# Mutations in a minibinder against a Chloroflexota transcriptional repressor

The binder covers a largely helical surface of a transcriptional repressor from a Chloroflexota bacterium. Adjoining loops present proline and aromatic side chains, and arginines lie along the edge. All structures and binding outcomes here are in silico predictions, not measurements.

Target sequence: MQLFAVTMNRHSTAVDALRAGGYRLTPQRVMVLSILAERPGHLGVEEIFREVHRLYPFVDVATVYRTLQLLKRLHLVLELDVGGHARYELVEADRHHHMVCRVCGRTIDFSPRYLDQFRKSLVAEFGFAPDLEHFAVAGTCADCARKPAAAPRPATANARPRGRSADSWTP

Starting binder, 75 residues: MSEEERRRKIAFAIRILEEFRRAIREGRFTPWERLLLEAVMSEEFGVPEEEVEKYSLAEFEEWLDRKIRELKGLQ

Here is the predicted structure of the unmutated complex.
Amino acid sequence: MQLFAVTMNRHSTAVDALRAGGYRLTPQRVMVLSILAERPGHLGVEEIFREVHRLYPFVDVATVYRTLQLLKRLHLVLELDVGGHARYELVEADRHHHMVCRVCGRTIDFSPRYLDQFRKSLVAEFGFAPDLEHFAVAGTCADCARKPAAAPRPATANARPRGRSADSWTP
Amino acid sequence: MSEEERRRKIAFAIRILEEFRRAIREGRFTPWERLLLEAVMSEEFGVPEEEVEKYSLAEFEEWLDRKIRELKGLQ
């Protein structure tokens, strides 16, 4: 029990990577990371904001969005397009890749080895060494492929919220 | 910063620290809550990160008790 608790207290992959990039581990960054780590699947900005705001009302949606953009830039979070909306999930330490159904939003994990031949082809054809450590691909899952097709709606999912943040609680 | 804004920040800080103390005392202090408290202590209250990493539950509770008393004295 205590060994497990010590391991959980650090979440070494994401926390260590954030610190190695020279970024402090702020409360809002911890909150966003914890929500993504404890909820299965992928989440939109509003879902994440609701959970953060419930605990800490001074954090606004713009702060959550900027945190997600930072985590995406650091490759700690993947941004996915699901039904025309941006959704986010934590990059896992075991380097699982994801297939995401753009119809139902279901994710299917797959081993990095399924990308080995693709990597080799890019090197052989172009001399390009691709970064495939955090790979996600959108498509249609088997269940949705068996259903009668529904017309997709065109949508823009990348609205950037605007706002202010308050990130100090000390007098 | 206005005096009203300062009072609101102090009251909020007290409420948040009391929530952490309650979680410890009720046996529901999760690993994520521990990491969040560590971040609050280091970023908002200036406790060195290397020290806070090593805190026991008893040390967290003692720190929280002391800090809450200090903040209440500022109201």

Each candidate is made from the best design so far and compared with it. Residues belong to the binder unless marked as the target's.

## P31→K and F45→L

Both positions lie in helix 2, where P31 rests against target M8 and F45 makes no lasting contact. The pair is predicted to be neutral for binding, and the starting design stays. K31 keeps target M8 and also reaches target H11, with no evident net benefit.

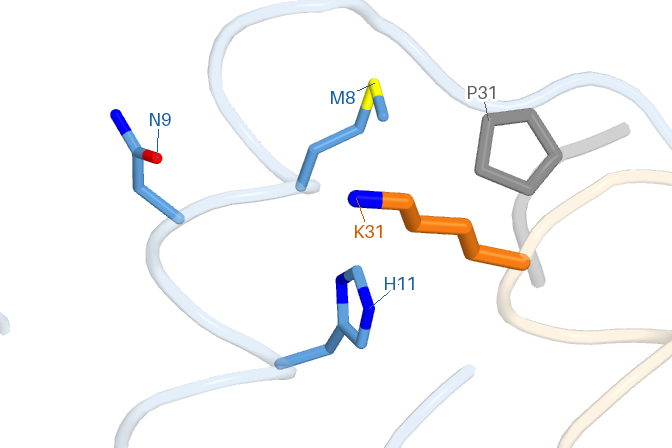
P31→K near target M8 and H11, with the old side chain gray, the new one orange and target residues blue. Throughout, dashed lines are the polar contacts of just the one model drawn; a bond that most other predictions lack is treated as absent in the text.

## F12→L and I16→R

In helix 1, F12 lies against target Y56, P57 and F58, and I16 against target Y56. Predicted affinity is about level, so neither mutation is kept. L12 retains only target P57, while R16 meets target L55 and Y56. The long arginine may make up for the lost ring.

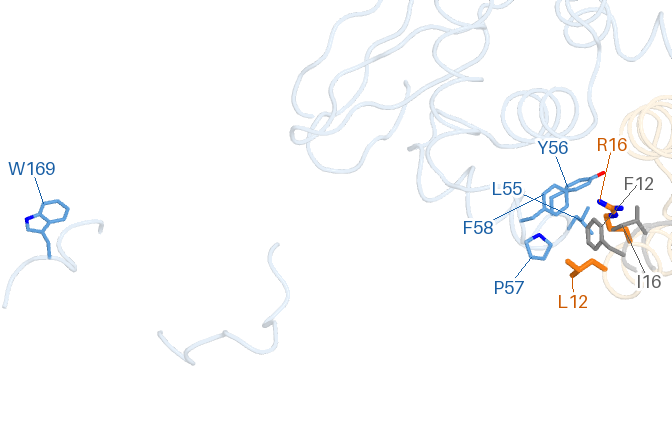
F12→L and I16→R beside target L55, Y56, P57 and F58.

## W32→Q, E38→Y and E49→V

W32 in helix 2 hydrogen-bonds to target H11 and E38 and nestles among target V30, L33, S34 and A37. The binder's own E38 has no stable contact, and E49 in helix 3 forms a salt bridge with target R19. This candidate performs far worse in prediction than the best design so far. No reliable pose emerges. Losing the broad indole surface, the salt bridge or both could explain this.

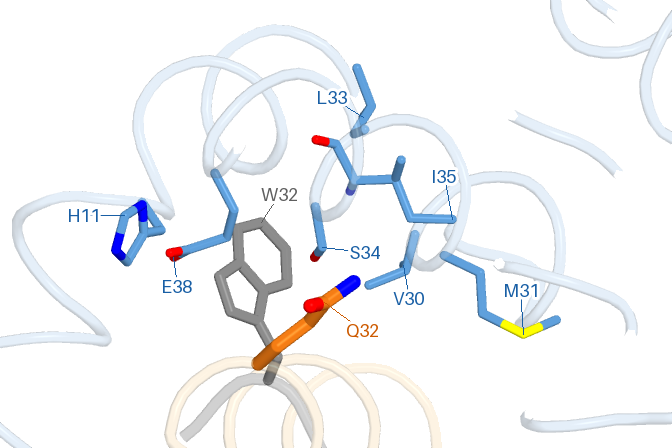
W32→Q among target H11, V30, L33, S34 and E38.

## R6→I, F12→Q, V40→A and E43→I

R6 has no lasting contact, F12 covers the target's Y56–F58 loop, and V40 touches target P27. E43 lies along target R24, T26 and P27, pairing with the arginine's charge. The set is strongly unfavorable for predicted binding. The complex cannot be modelled with confidence, perhaps because two patches are disturbed at once.

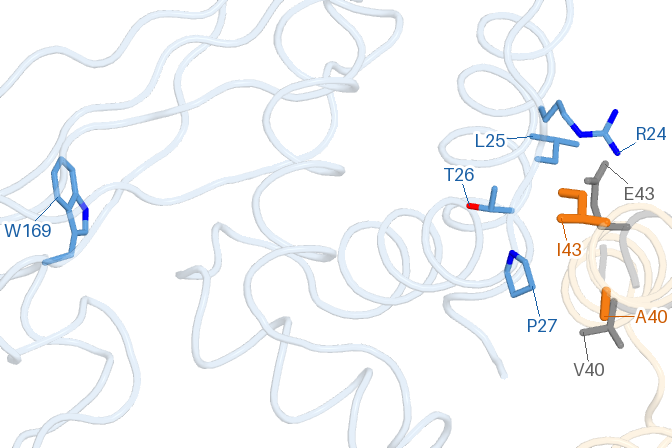
E43→I and V40→A near target R24, T26 and P27.

## K9→R and E53→R

K9 in helix 1 makes no stable contact, and E53 in helix 3 only grazes target R19. Predicted affinity rises, and both mutations are carried forward. R9 lies against target F58, R53 lies against target R19 despite their like charges, and P31 gains target F4. Arginine's flat guanidinium group can stack on aromatic rings and on other arginines, which may account for the gain.

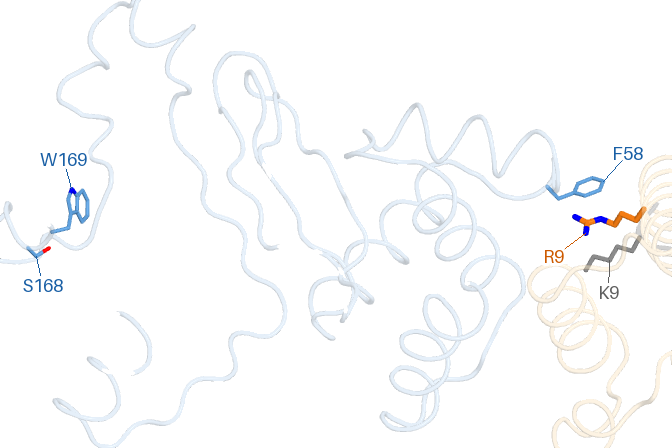
K9→R beside target F58.

## F12→L and E44→N

F12 covers target Y56, P57 and F58, while E44 in helix 2 brushes target P27 and Y56. The candidate is predicted to bind less well than the best design so far. Both new residues lose target Y56: L12 keeps target P57 and F58, and N44 only skims target P27. Unlike the earlier leucine candidate, this one has no R16 that might compensate.

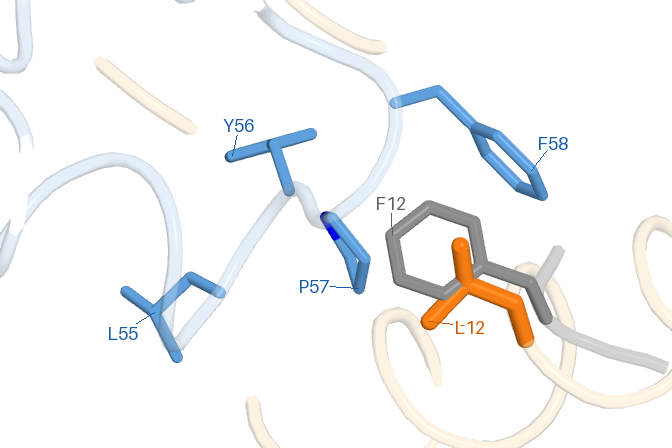
F12→L beside target L55, Y56, P57 and F58.

## L35→V and E43→I

In helix 2, L35 touches target H11, and E43 holds its salt bridge with target R24. These mutations are highly unfavorable for modelled binding. No dependable pose is found. Both introduce β-branched side chains, which suit helices poorly and may distort this one.

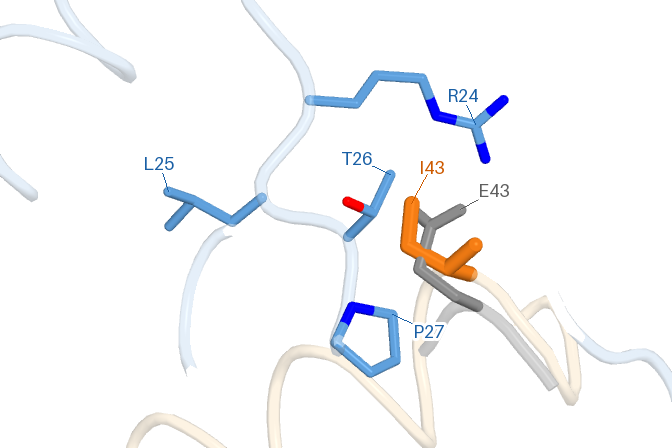
E43→I near target R24, L25, T26 and P27.

## R8→K and R53→K

R8 in helix 1 grazes target F58, and R53 rests on target R19. Predicted affinity falls. K8 still grazes target F58, but K53 stays near target R19 without packing against it, and P31 loses target F4. Lysine plausibly keeps the repulsion while giving up the stacking.

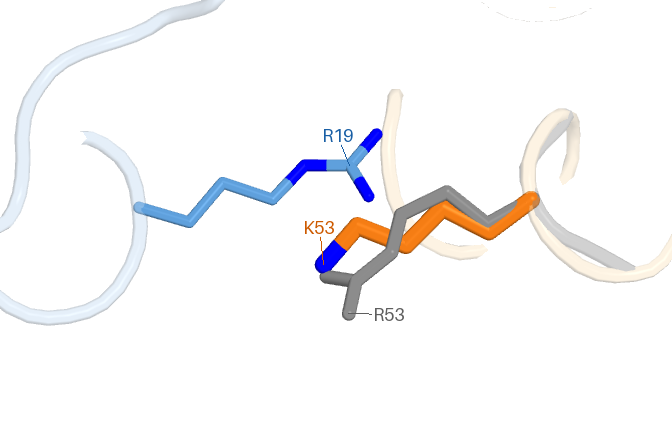
R53→K near target R19, with the old binder laid onto the new pose.

## F12→V, A39→R and E49→V

F12 covers the target's aromatic loop, A39 in helix 2 sits against target T26 and P27, and E49 pairs with target R19. The candidate fares far worse in prediction than the best design so far. Its placement is uncertain. Arginine may crowd the space alanine fills, though the lost ring and salt bridge are also plausible causes.

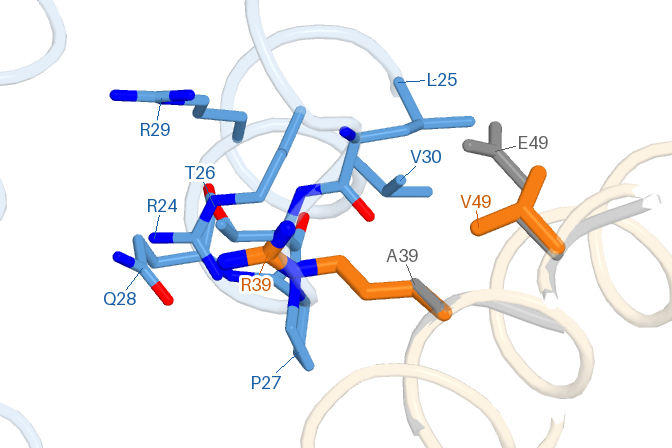
A39→R and E49→V, with target R24 through V30 drawn and the variant laid onto the earlier design's pose.

## P31→F, F60→K and E61→D

P31 touches target F4 and M8, whereas F60 and E61 in helix 4 have no lasting target contact. The combination is favorable for predicted binding, and all three are kept. F31 moves to target H11, L35 gains target V30, and binder E38 loses a salt bridge with target R19. K60 and D61 remain off the interface. Aromatic packing on the histidine is a possible reason, but indirect effects from helix 4 cannot be excluded.

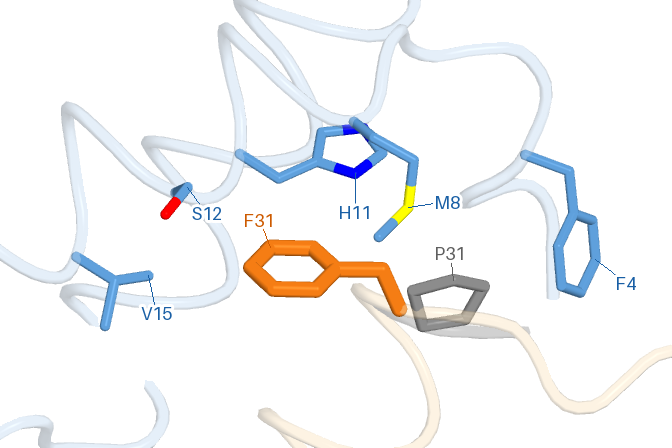
P31→F among target F4, M8, H11, S12 and V15.

## R9→N and E49→Q

R9 lies on target F58, and E49 forms its salt bridge with target R19. Predicted affinity drops sharply. No credible pose remains. Asparagine probably cannot reach the ring, and glutamine keeps glutamate's shape without its charge. All three candidates that replace E49 fare much worse, though each carries other mutations.

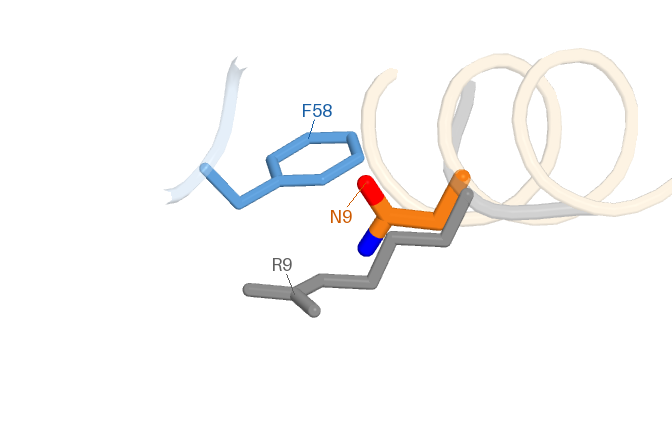
R9→N near target F58, with the variant laid onto the earlier design's pose.

## E33→D, E43→S, E44→D and L64→A

E33 in helix 2 touches target L3 and F4, E43 pairs with target R24, and E44 now hydrogen-bonds to target Y56. L64 in helix 4 has no stable contact. The candidate outperforms the best design so far in prediction, and all four mutations are carried forward.

D44 keeps the hydrogen bond, but D33 leaves the target, S43 only brushes target R24 through P27, and V40 loses target P27. A64 stays off the interface. These contacts do not explain the gain. The salt bridge at 43 appears dispensable, so its loss alone is unlikely to explain the isoleucine results.

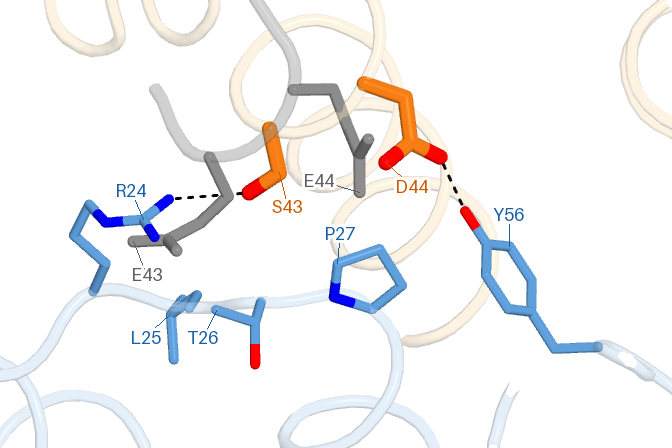
E43→S and E44→D near target R24, T26, P27 and Y56.

## F12→V, W32→F, E38→K and D44→E

F12 spans target L55 through F58, and W32 sits among target H11, V15, V30, L33, S34, A37 and E38. Binder E38 grazes target R19, and D44 hydrogen-bonds to target Y56. The set is very unfavorable for predicted binding. No trustworthy pose results. Shrinking both large aromatic residues is a likely cause, and lysine near target R19 may add repulsion.

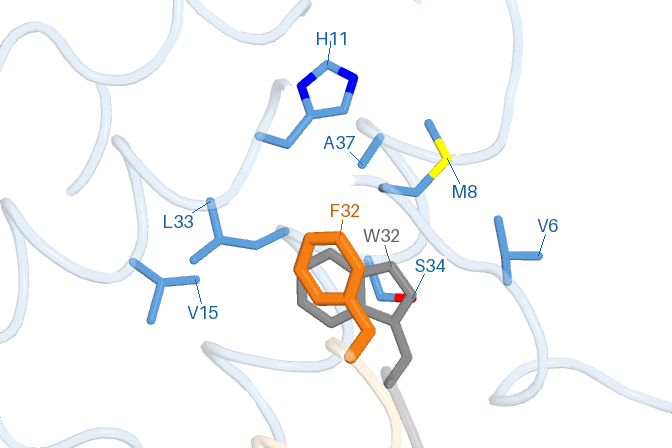
W32→F among target H11, V15, L33, S34 and A37.

## F20→L and R22→M

Neither of these helix 1 residues has a lasting target contact. Predicted affinity goes down. The replacements also stay off the interface, but the pose shifts: W32 and L36 lose target V30, while V40 regains target P27. The effect is presumably indirect, perhaps through the binder's own packing.

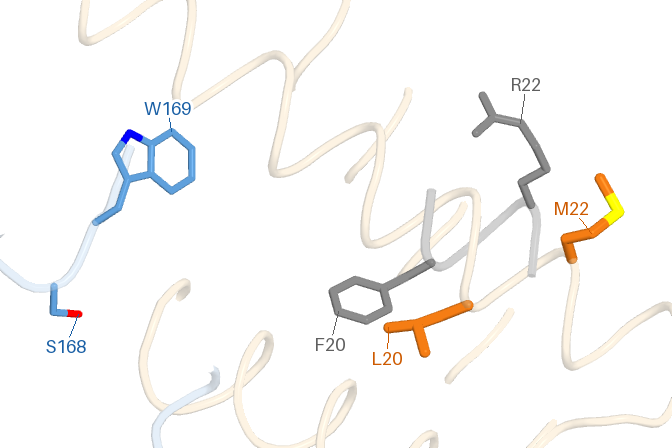
F20→L and R22→M, with target S168 and W169 drawn.

## R9→Q, A39→S and R53→L

R9 rests on target F58, A39 on target T26 and P27, and R53 on target R19. The candidate is predicted to bind more weakly than the best design so far. S39 preserves alanine's contacts, but Q9 loses target F58 and L53 only grazes target R19. This points to the arginines, without separating their contributions.

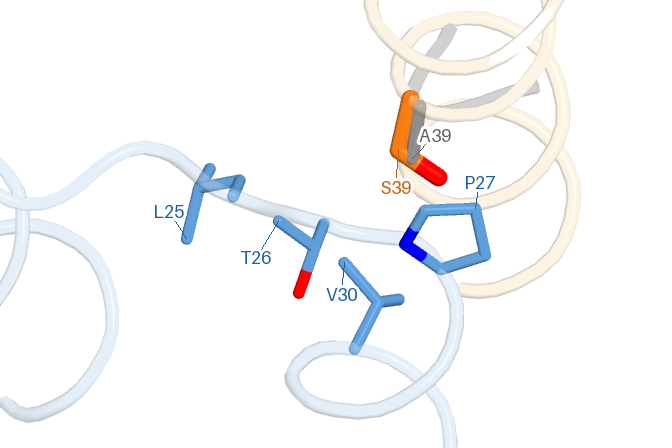
A39→S beside target L25, T26, P27 and V30.

## I16→W, W32→T, L36→V and R53→D

I16 brushes target L55 and Y56, and W32 fills its site between the target's helices. L36 in helix 2 touches target P27, V30 and M31, and R53 lies on target R19. Together the mutations are strongly unfavorable for computed binding.

T32 touches only target F4 and V6, and V36 trades target P27 for target F4. Several contacts appear: W16 with target M31 and Y56, F20 with target L3, V40 with target P27, and a salt bridge from D53 to target R19. They apparently cannot offset the loss of tryptophan's extensive packing.

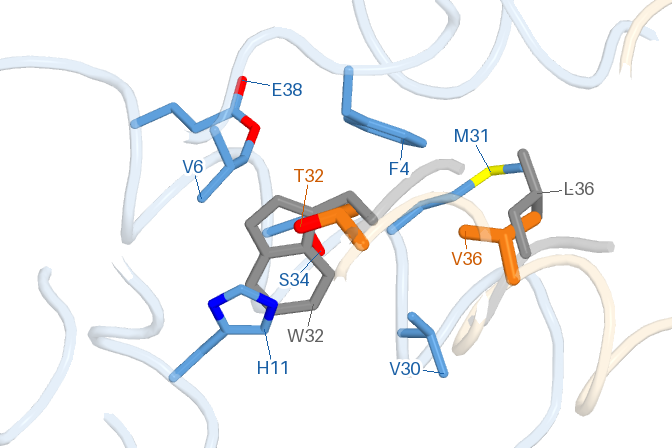
W32→T and L36→V near target F4, V6, H11, V30 and M31.

## The resulting design

The best design overall is the candidate that introduces E33→D, E43→S, E44→D and L64→A, on top of K9→R, E53→R, P31→F, F60→K and E61→D. It is predicted to bind far better than the start, with a confidently modelled interface.

Final sequence: MSEEERRRRIAFAIRILEEFRRAIREGRFTFWDRLLLEAVMSSDFGVPEEEVRKYSLAEKDEWADRKIRELKGLQ

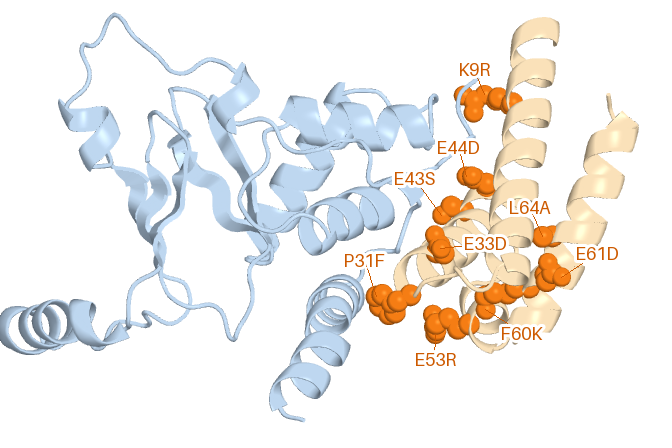
The final complex, with the target pale blue, the binder pale orange and side chains that differ from the start as orange spheres.

## What the target wants from a binder

The predictions favor a hydrophobic face on helix 2, centered on W32 between target H11 and the target's V30–E38 helix. Around it, F31 meets target H11 and S12, L35 meets target V15 and V30, and L36 meets target P27, V30 and M31. A small residue at 39 fits against target T26 and P27.

At the target's L55–F58 loop, the predictions favor an aromatic ring at 12, arginine at 9 and an acidic hydrogen-bond acceptor at 44 for target Y56. Near target R19, they favor arginine at 53 despite the like charge. Glutamate at 49 also seems worth retaining, although its salt bridge is not among the final design's main contacts.

The predictions disfavor smaller residues at 32, valine or glutamine at 12, and isoleucine at 43, where serine is accommodated. Changes to F20 and R22 also call for caution, although both lie off the interface. Every candidate combines mutations, so these single-position preferences remain inferences.